Reading an antibody interface on a DUF3630 protein

A phenylalanine sits on one strand of a DUF3630 family protein from Burkholderiaceae, with aromatic rings from an antibody's light chain gathered around it. That protein is our target, and the binder is an antibody Fv. Structures and outcomes alike are computer predictions, drawn from a model of the interface rather than from measurement.

Target: MNRDYLFYLKPPKAGPYSLDDLGDAPAPIGSCEDIKQNLASFFPAISWCESRHVPGAWFGTGPSEFQFTSEPDGQVLSFMASQIEARQVRRLVRELNLIALEVQHDVVFA

Starting design: VH: QVQLVQSGAEVKKPGASVKVSCKAFGYTFTNYAIHWVRQAPGQGLEWVGWIKPRNGDTNYAQKFQGRVTMTRDTSISTAYMELSRLRSDDTAVYYCARKNRLLAFYGIWGQGTMVTVSS VL: DIQMTQSPSSVSASVGDRVTIACRASESVFKFLNWYQQRPGKAPQLLIYAASTLKSGVPSRFSGSGSGTDFTLTINSLQPEDFATYYCQQIWDVPFTFGGGTKLEIK

In silico complex, binder last:
């Protein structure tokens, strides 16, 4: 299964939503710790690894996989998930106030 | 339209320095890191380092530590790479590239600047 | 430093062929792996990021796979415009090293 999802904070306006709403500088989702803590409440047993020399670059391994790199201020604008089911994506979108793009087919989940 | 435009070709003697410019158009310059990559004639790509224009933070490959300086002028949306104590094996095309802010890749590249170091 | 090893260094193929290029990292880079195409005299252009994700506008005959240390770029039904050199790059940890390149020549 080759479906990858990019997640962003939902824009503060009423829908419909598109990636054009994000511009060059989408609002941060949260800190690296916020992202890891939020994902841990949905996905058990994520094993996180941080890059040795790129602070804020993380990969999470488990049944689903996650990756992100924070901005210099520690904020994360986007994360990618793979090996994840669409119902899990919809749950993240709803409960964490995100939008998601299924990258291979350009499908937006809002 | 988003683009990076680099300064023109340079011919230098060993021991000199070169400063290559990279001017950004069509986007908010301070929102994206600029990476520098070089390519010797007939050879592969080699990462030199990056600069974050907002605060001037840099990271250089160890091979270039002490010889490379990356700077920027945010008032004219321009990044610079200066390489000192040039040797003949510094002969290369030097590229600037913009790292995508959301994902880790170089989506926008400058056209390249040929730097030739010869006696 | 993380070493990136590409193979083969060159390949000759015919239009319509399937071509596979390998890239191996000296330690895990997870999915922080990009593929670039460079045509003669031009700057590199991104084809694939995050190991398997096609950049918008890249033809679907290109695909990437792999995670960790072993990665593959595949071109299905090779076209004349695919004559170029291909580079992998890890962007997990600095220095962000490239593979040595694979030159694709059309028979």
């Amino acid at each position: 299964m080759n479906r990858d999802y990019l997640f962003y904070l939902k824009p503060p306006k009423a829908g419909p939503y598109s990636l054009d709403d994000l511009g060059d500088a989408p609002a941060p989702i949260g800190s690296c710790e916020d992202i890891k803590q939020n994902l841990a409440s949905f996905f058990p047993a994520i094993s996180w690894c941080e890059s040795r020399h790129v602070p804020g670059a993380w990969f999470g391994t488990g049944p689903s996989e996650f990756q992100f790199t924070s901005e210099p201020d520690g904020q994360v604008l986007s994360f990618m998930a793979s090996q994840i089911e669409a119902r899990q994506v919809r749950r993240l979108v709803r409960e964490l106030n995100l939008i998601a793009l299924e990258v291979q087919h350009d499908v937006v989940f809002a | 339209q988003v683009q990076l435009v680099q300064s023109g070709a340079e011919v230098k003697k060993p021991g000199a320095s070169v400063k290559v410019s990279c001017k950004a158009f069509g986007y908010t310059f301070t929102n994206y890191a600029i990476h520098w990559v070089r390519q010797a004639p007939g050879q592969g790509l080699e990462w030199v380092g990056w600069i974050k224009p907002r605060n001037g933070d840099t990271n250089y490959a160890q091979k270039f530590q002490g010889r490379v300086t990356m700077t920027r002028d945010t008032s004219i949306s321009t990044a610079y790479m200066e390489l000192s104590r040039l040797r003949s094996d510094d002969t290369a095309v030097y590229y600037c590239a913009r790292k995508n802010r959301l994902l880790a890749f170089y989506g926008i590249w400058g056209q390249g600047t040929m730097v030739t170091v010869s006696s | 430093d993380i070493q990136m090893t590409q193979s083969p260094s060159s390949v000759s193929a015919s239009v319509g062929d399937r071509v596979t290029i390998a890239c191996r990292a000296s330690e895990s880079v997870f999915k922080f792996l990009n593929w670039y195409q460079q045509r003669p005299g031009k700057a590199p252009q991104l084809l694939i990021y995050a190991a398997s994700t096609l950049k918008s506008g890249v033809p679907s005959r290109f695909s990437g796979s792999g995670s960790g240390t072993d990665f593959t770029l595949t071109i299905n039904s090779l076209q004349p415009e695919d004559f170029a050199t291909y580079y992998c790059q890890q962007i997990w940890d600095v220095p962000f090293t490239f593979g040595g390149g694979t030159k694709l020549e059309i028979k």

Numbering runs sequentially along each chain, not by an antibody scheme, and the phenylalanine is target F59. Each candidate is made from the running best and compared with it.

The first substitution, heavy-chain L102A in CDR-H3, is predicted to be beneficial. Leucine lies against target Y8, P26, L77 and S78, while alanine reaches only P26 and L77. The larger side chain may crowd this spot. Alanine is carried forward.

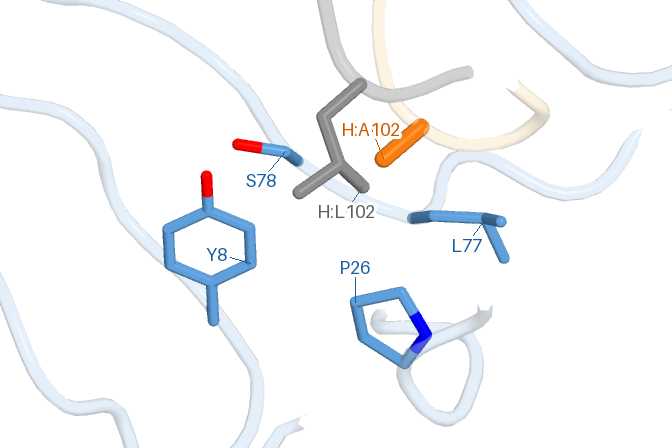
Heavy-chain L102A, with the old side chain gray, the new one orange, and target Y8, P26, L77 and S78 blue. Only one of the repeated predictions is pictured each time, with dashes for its possible hydrogen bonds; the text counts only contacts that most of the models share.

Light-chain K31Y/W92S is predicted to be strongly deleterious. In CDR-L1, K31 forms a salt bridge with target D4 and a hydrogen bond to S82. In CDR-L3, W92 spreads across target C49 to S51 and A57 to F59, its backbone bonding to S51. The candidate cannot be placed reliably, and either substitution could be responsible.

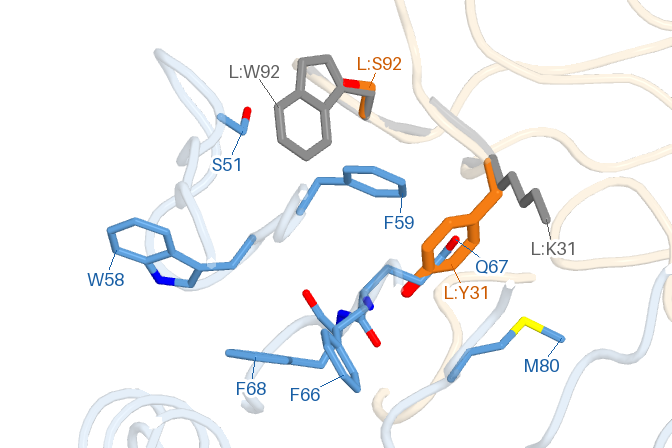
Light-chain K31Y/W92S, laid onto the earlier pose, near target S51, W58, F59, Q67 and M80.

For heavy-chain A104P, the prediction is beneficial. Neither residue touches the target steadily, and heavy-chain A102 loses its packing against target P26 and L77, so contacts do not explain the gain. Proline may stiffen CDR-H3 in a useful shape. It joins the running best.

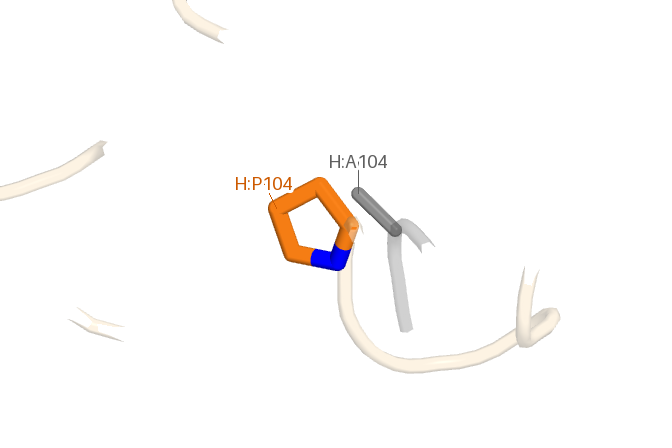
Heavy-chain A104P, with no target residue close enough to be drawn.

Light-chain W92L alone comes out as strongly deleterious in the prediction, with no dependable pose. Leucine is hydrophobic too, but probably cannot cover the target surface around W58 and F59 as tryptophan's broad, flat ring does.

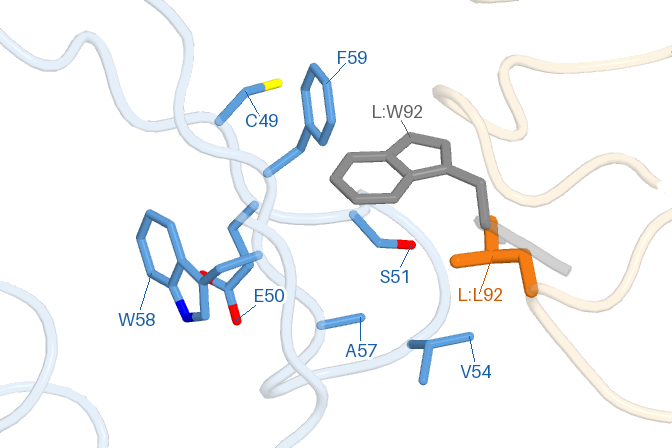
Light-chain W92L beside target C49, S51, A57, W58 and F59.

Light-chain F32A is predicted to be highly deleterious. This CDR-L1 ring rests on target W58, F59 and Q67, whereas alanine makes no lasting contact. Neighboring light-chain K31 also loses its hydrogen bond to target S82, suggesting that the ring helps seat the loop.

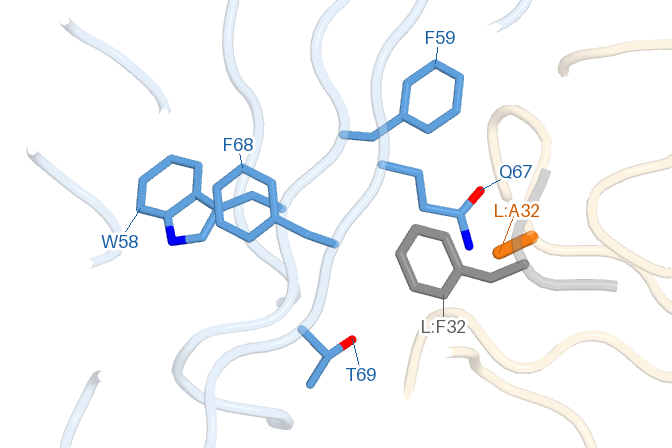
Light-chain F32A beside target W58, F59, Q67 and T69.

Pairing heavy-chain Y32W with light-chain F32E has a strongly deleterious predicted effect. The CDR-H1 tyrosine had touched target D24 and bonded to its backbone, while the phenylalanine covered target W58, F59 and Q67. No trustworthy pose emerges. A charge against that largely aromatic patch could be costly, though the two effects cannot be separated.

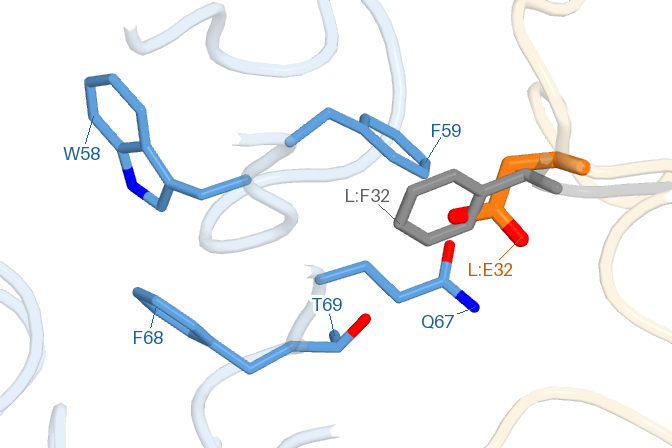
Light-chain F32E beside target W58, F59, Q67 and T69.

Heavy-chain A102Y with light-chain A50L is predicted to be severely deleterious. The heavy-chain alanine only grazes target Y8 and S78, and the CDR-L2 alanine sits against target M80. The model cannot settle on a placement, perhaps because one or both sites lack room for more bulk.

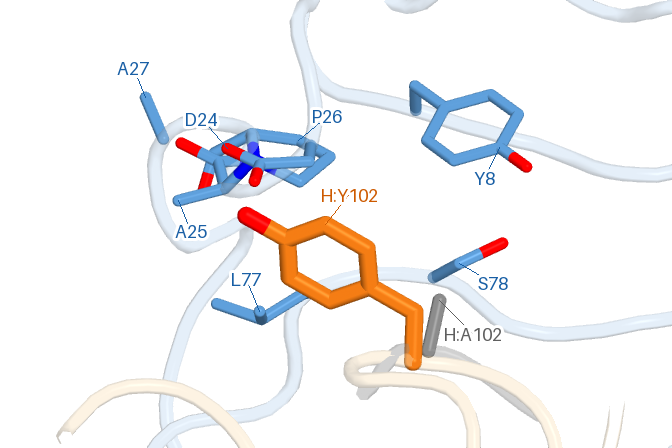
Heavy-chain A102Y, laid onto the earlier pose, near target Y8, P26, L77 and S78.

Heavy-chain L103Q with light-chain Y49L is predicted to be strongly beneficial. Glutamine keeps leucine's contact with target L6 and adds a hydrogen bond to S78. The framework tyrosine had only brushed target L6 and M80, and its replacement has no steady contact.

Elsewhere, heavy-chain A102 regains target P26, and light-chain K31 gains packing with target M80 and a backbone hydrogen bond to Q67. Contacts with target P72, C49 and the D24 backbone drop away. An amide suited to the target's serine is a plausible explanation, but neither substitution is tested alone. Both are carried forward.

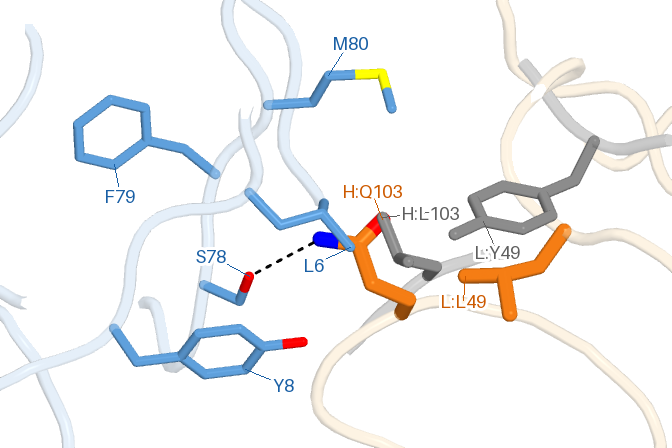
Heavy-chain L103Q and light-chain Y49L near target L6, Y8, S78 and M80.

The prediction for heavy-chain R101H is strongly deleterious. Histidine still touches target E71 and L77, but offers E71 a hydrogen bond in place of arginine's salt bridge. The bond from heavy-chain Q103 to target S78 also goes, as do contacts with target P26 and D24. Arginine's charge and reach may anchor CDR-H3.

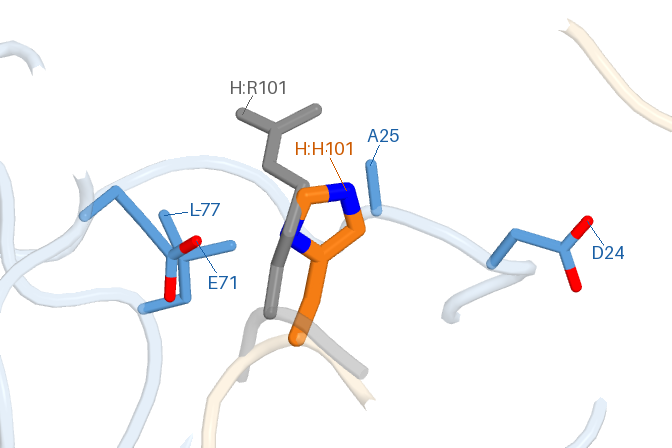
Heavy-chain R101H beside target D24, A25, E71 and L77.

Light-chain F30L/V94L is predicted to be highly deleterious. The leucine at 30 keeps target F59 and adds C49, while position 94 shifts from target H53 to V54. Those changes look mild, but light-chain W92 loses target W58, light-chain K31 loses target M80, and heavy-chain Y32 loses its bond to target D24. The pair may unsettle the wider interface.

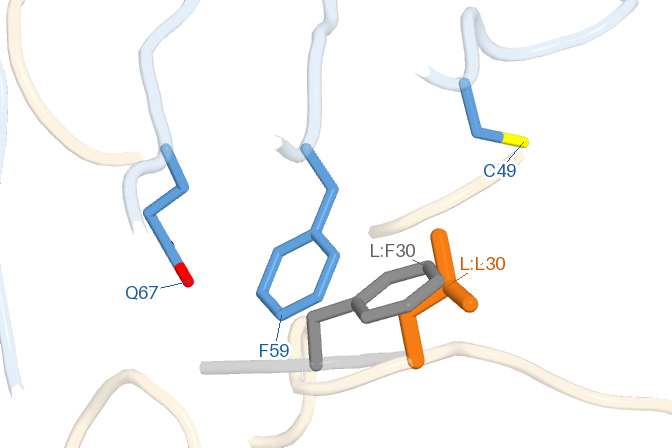
Light-chain F30L beside target C49, F59 and Q67.

With light-chain D93N, the predicted effect is strongly deleterious. Aspartate forms hydrogen bonds to target S51 and H53 and a salt bridge with R52. Asparagine still bonds to S51 and that loop's backbone, but loses the salt bridge and the bond to the H53 side chain. Since the two residues are similar in shape, the negative charge probably matters.

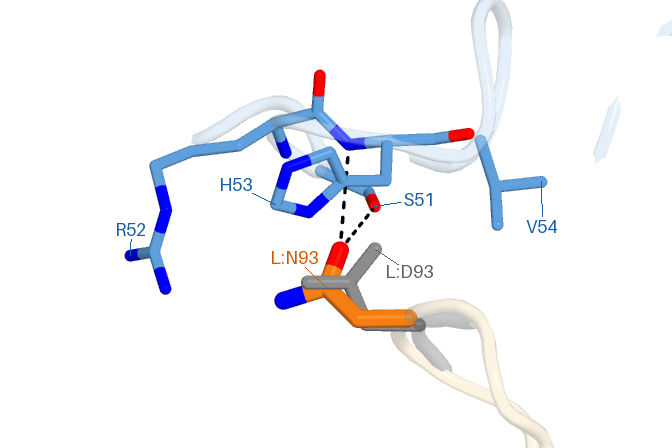
Light-chain D93N beside target S51, R52, H53 and V54.

Heavy-chain R101V is predicted to be severely deleterious. Valine leaves target E71 and L77 for P26, and contacts rearrange as far away as light-chain K31, which trades target Q67 and M80 for F59. As with histidine, the missing salt bridge is a likely cause.

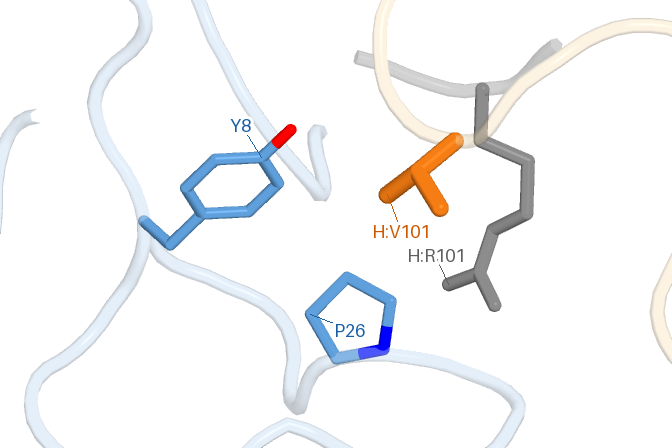
Heavy-chain R101V, with the old binder laid onto the new pose, near target Y8 and P26.

Light-chain F30W is predicted to be neutral. The larger ring keeps target F59 and extends to C49 and T61, while heavy-chain Y32 loses its bond to target D24. The extra coverage brings no clear advantage, so the running best keeps phenylalanine.

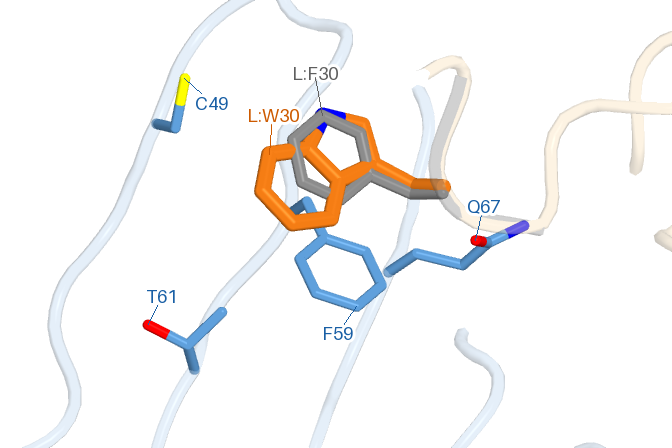
Light-chain F30W beside target C49, F59, T61 and Q67.

Light-chain L49Y/V94L is predicted to be beneficial. The restored tyrosine meets target L6, where leucine had no steady partner, and the leucine at 94 adds target V54 while keeping H53. Light-chain K31 gains packing against target D4, though heavy-chain Y32 loses its bond to target D24. Fuller packing at either substituted site may help, and both changes are kept. V94L also appeared in a deleterious pair, so that loss may reflect light-chain F30L or the combination.

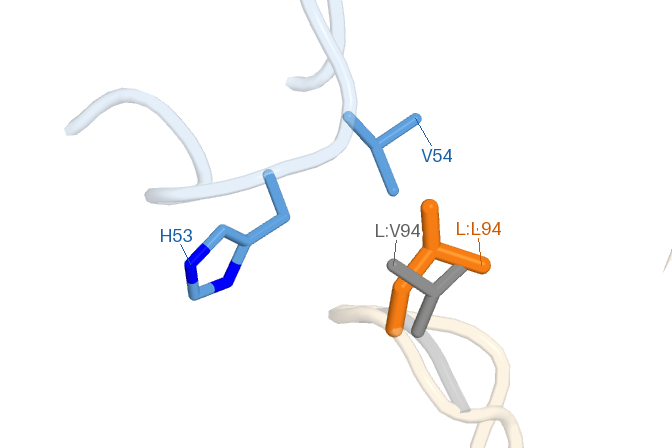
Light-chain V94L beside target H53 and V54.

Combining heavy-chain Q103F with light-chain D93Q is predicted to be strongly deleterious. Phenylalanine touches target L6 and M80 but gives up the hydrogen bond to S78. Glutamine at 93 still leans on target H53, without aspartate's hydrogen bonds or salt bridge. Either loss of polar contacts could explain the result.

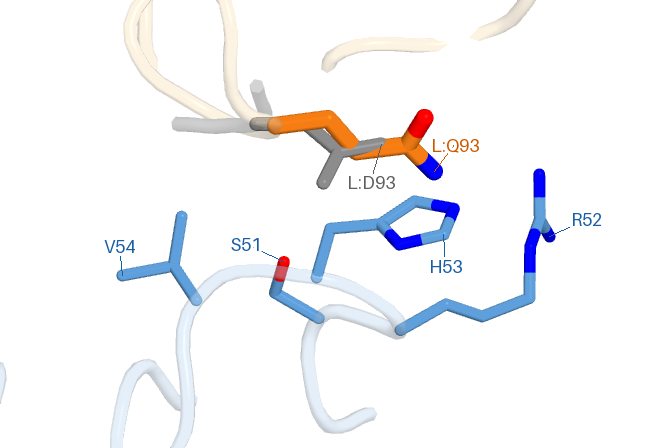
Light-chain D93Q beside target S51, R52, H53 and V54.

The best design overall carries heavy-chain L102A/L103Q/A104P and light-chain V94L. Together these are predicted to be strongly beneficial relative to the start, and the interface is modelled with confidence.

Final design: VH: QVQLVQSGAEVKKPGASVKVSCKAFGYTFTNYAIHWVRQAPGQGLEWVGWIKPRNGDTNYAQKFQGRVTMTRDTSISTAYMELSRLRSDDTAVYYCARKNRAQPFYGIWGQGTMVTVSS VL: DIQMTQSPSSVSASVGDRVTIACRASESVFKFLNWYQQRPGKAPQLLIYAASTLKSGVPSRFSGSGSGTDFTLTINSLQPEDFATYYCQQIWDLPFTFGGGTKLEIK

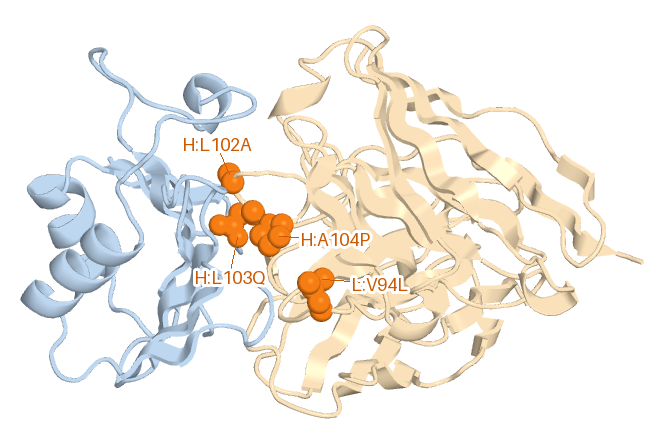
The final complex, with the target pale blue, the binder pale orange and side chains that differ from the start as orange spheres.

Against this target, the predictions favor aromatic coverage of the strands around F59 and Q67. That means tryptophan at light-chain 92, phenylalanine at light-chain 32, and either ring at light-chain 30. They also favor matched charges, with heavy-chain R101 facing target E71 and light-chain D93 facing the target loop from S51 to H53.

In CDR-H3, they favor a small alanine at heavy-chain 102 and proline at 104. Glutamine at heavy-chain 103, near target S78, and leucine at light-chain 94, over target H53 and V54, also fit, though their support comes from paired substitutions. The predictions argue against shrinking the light-chain aromatics at 32 and 92, neutralizing either charged anchor, or adding bulk at heavy-chain 102 and light-chain 50 together.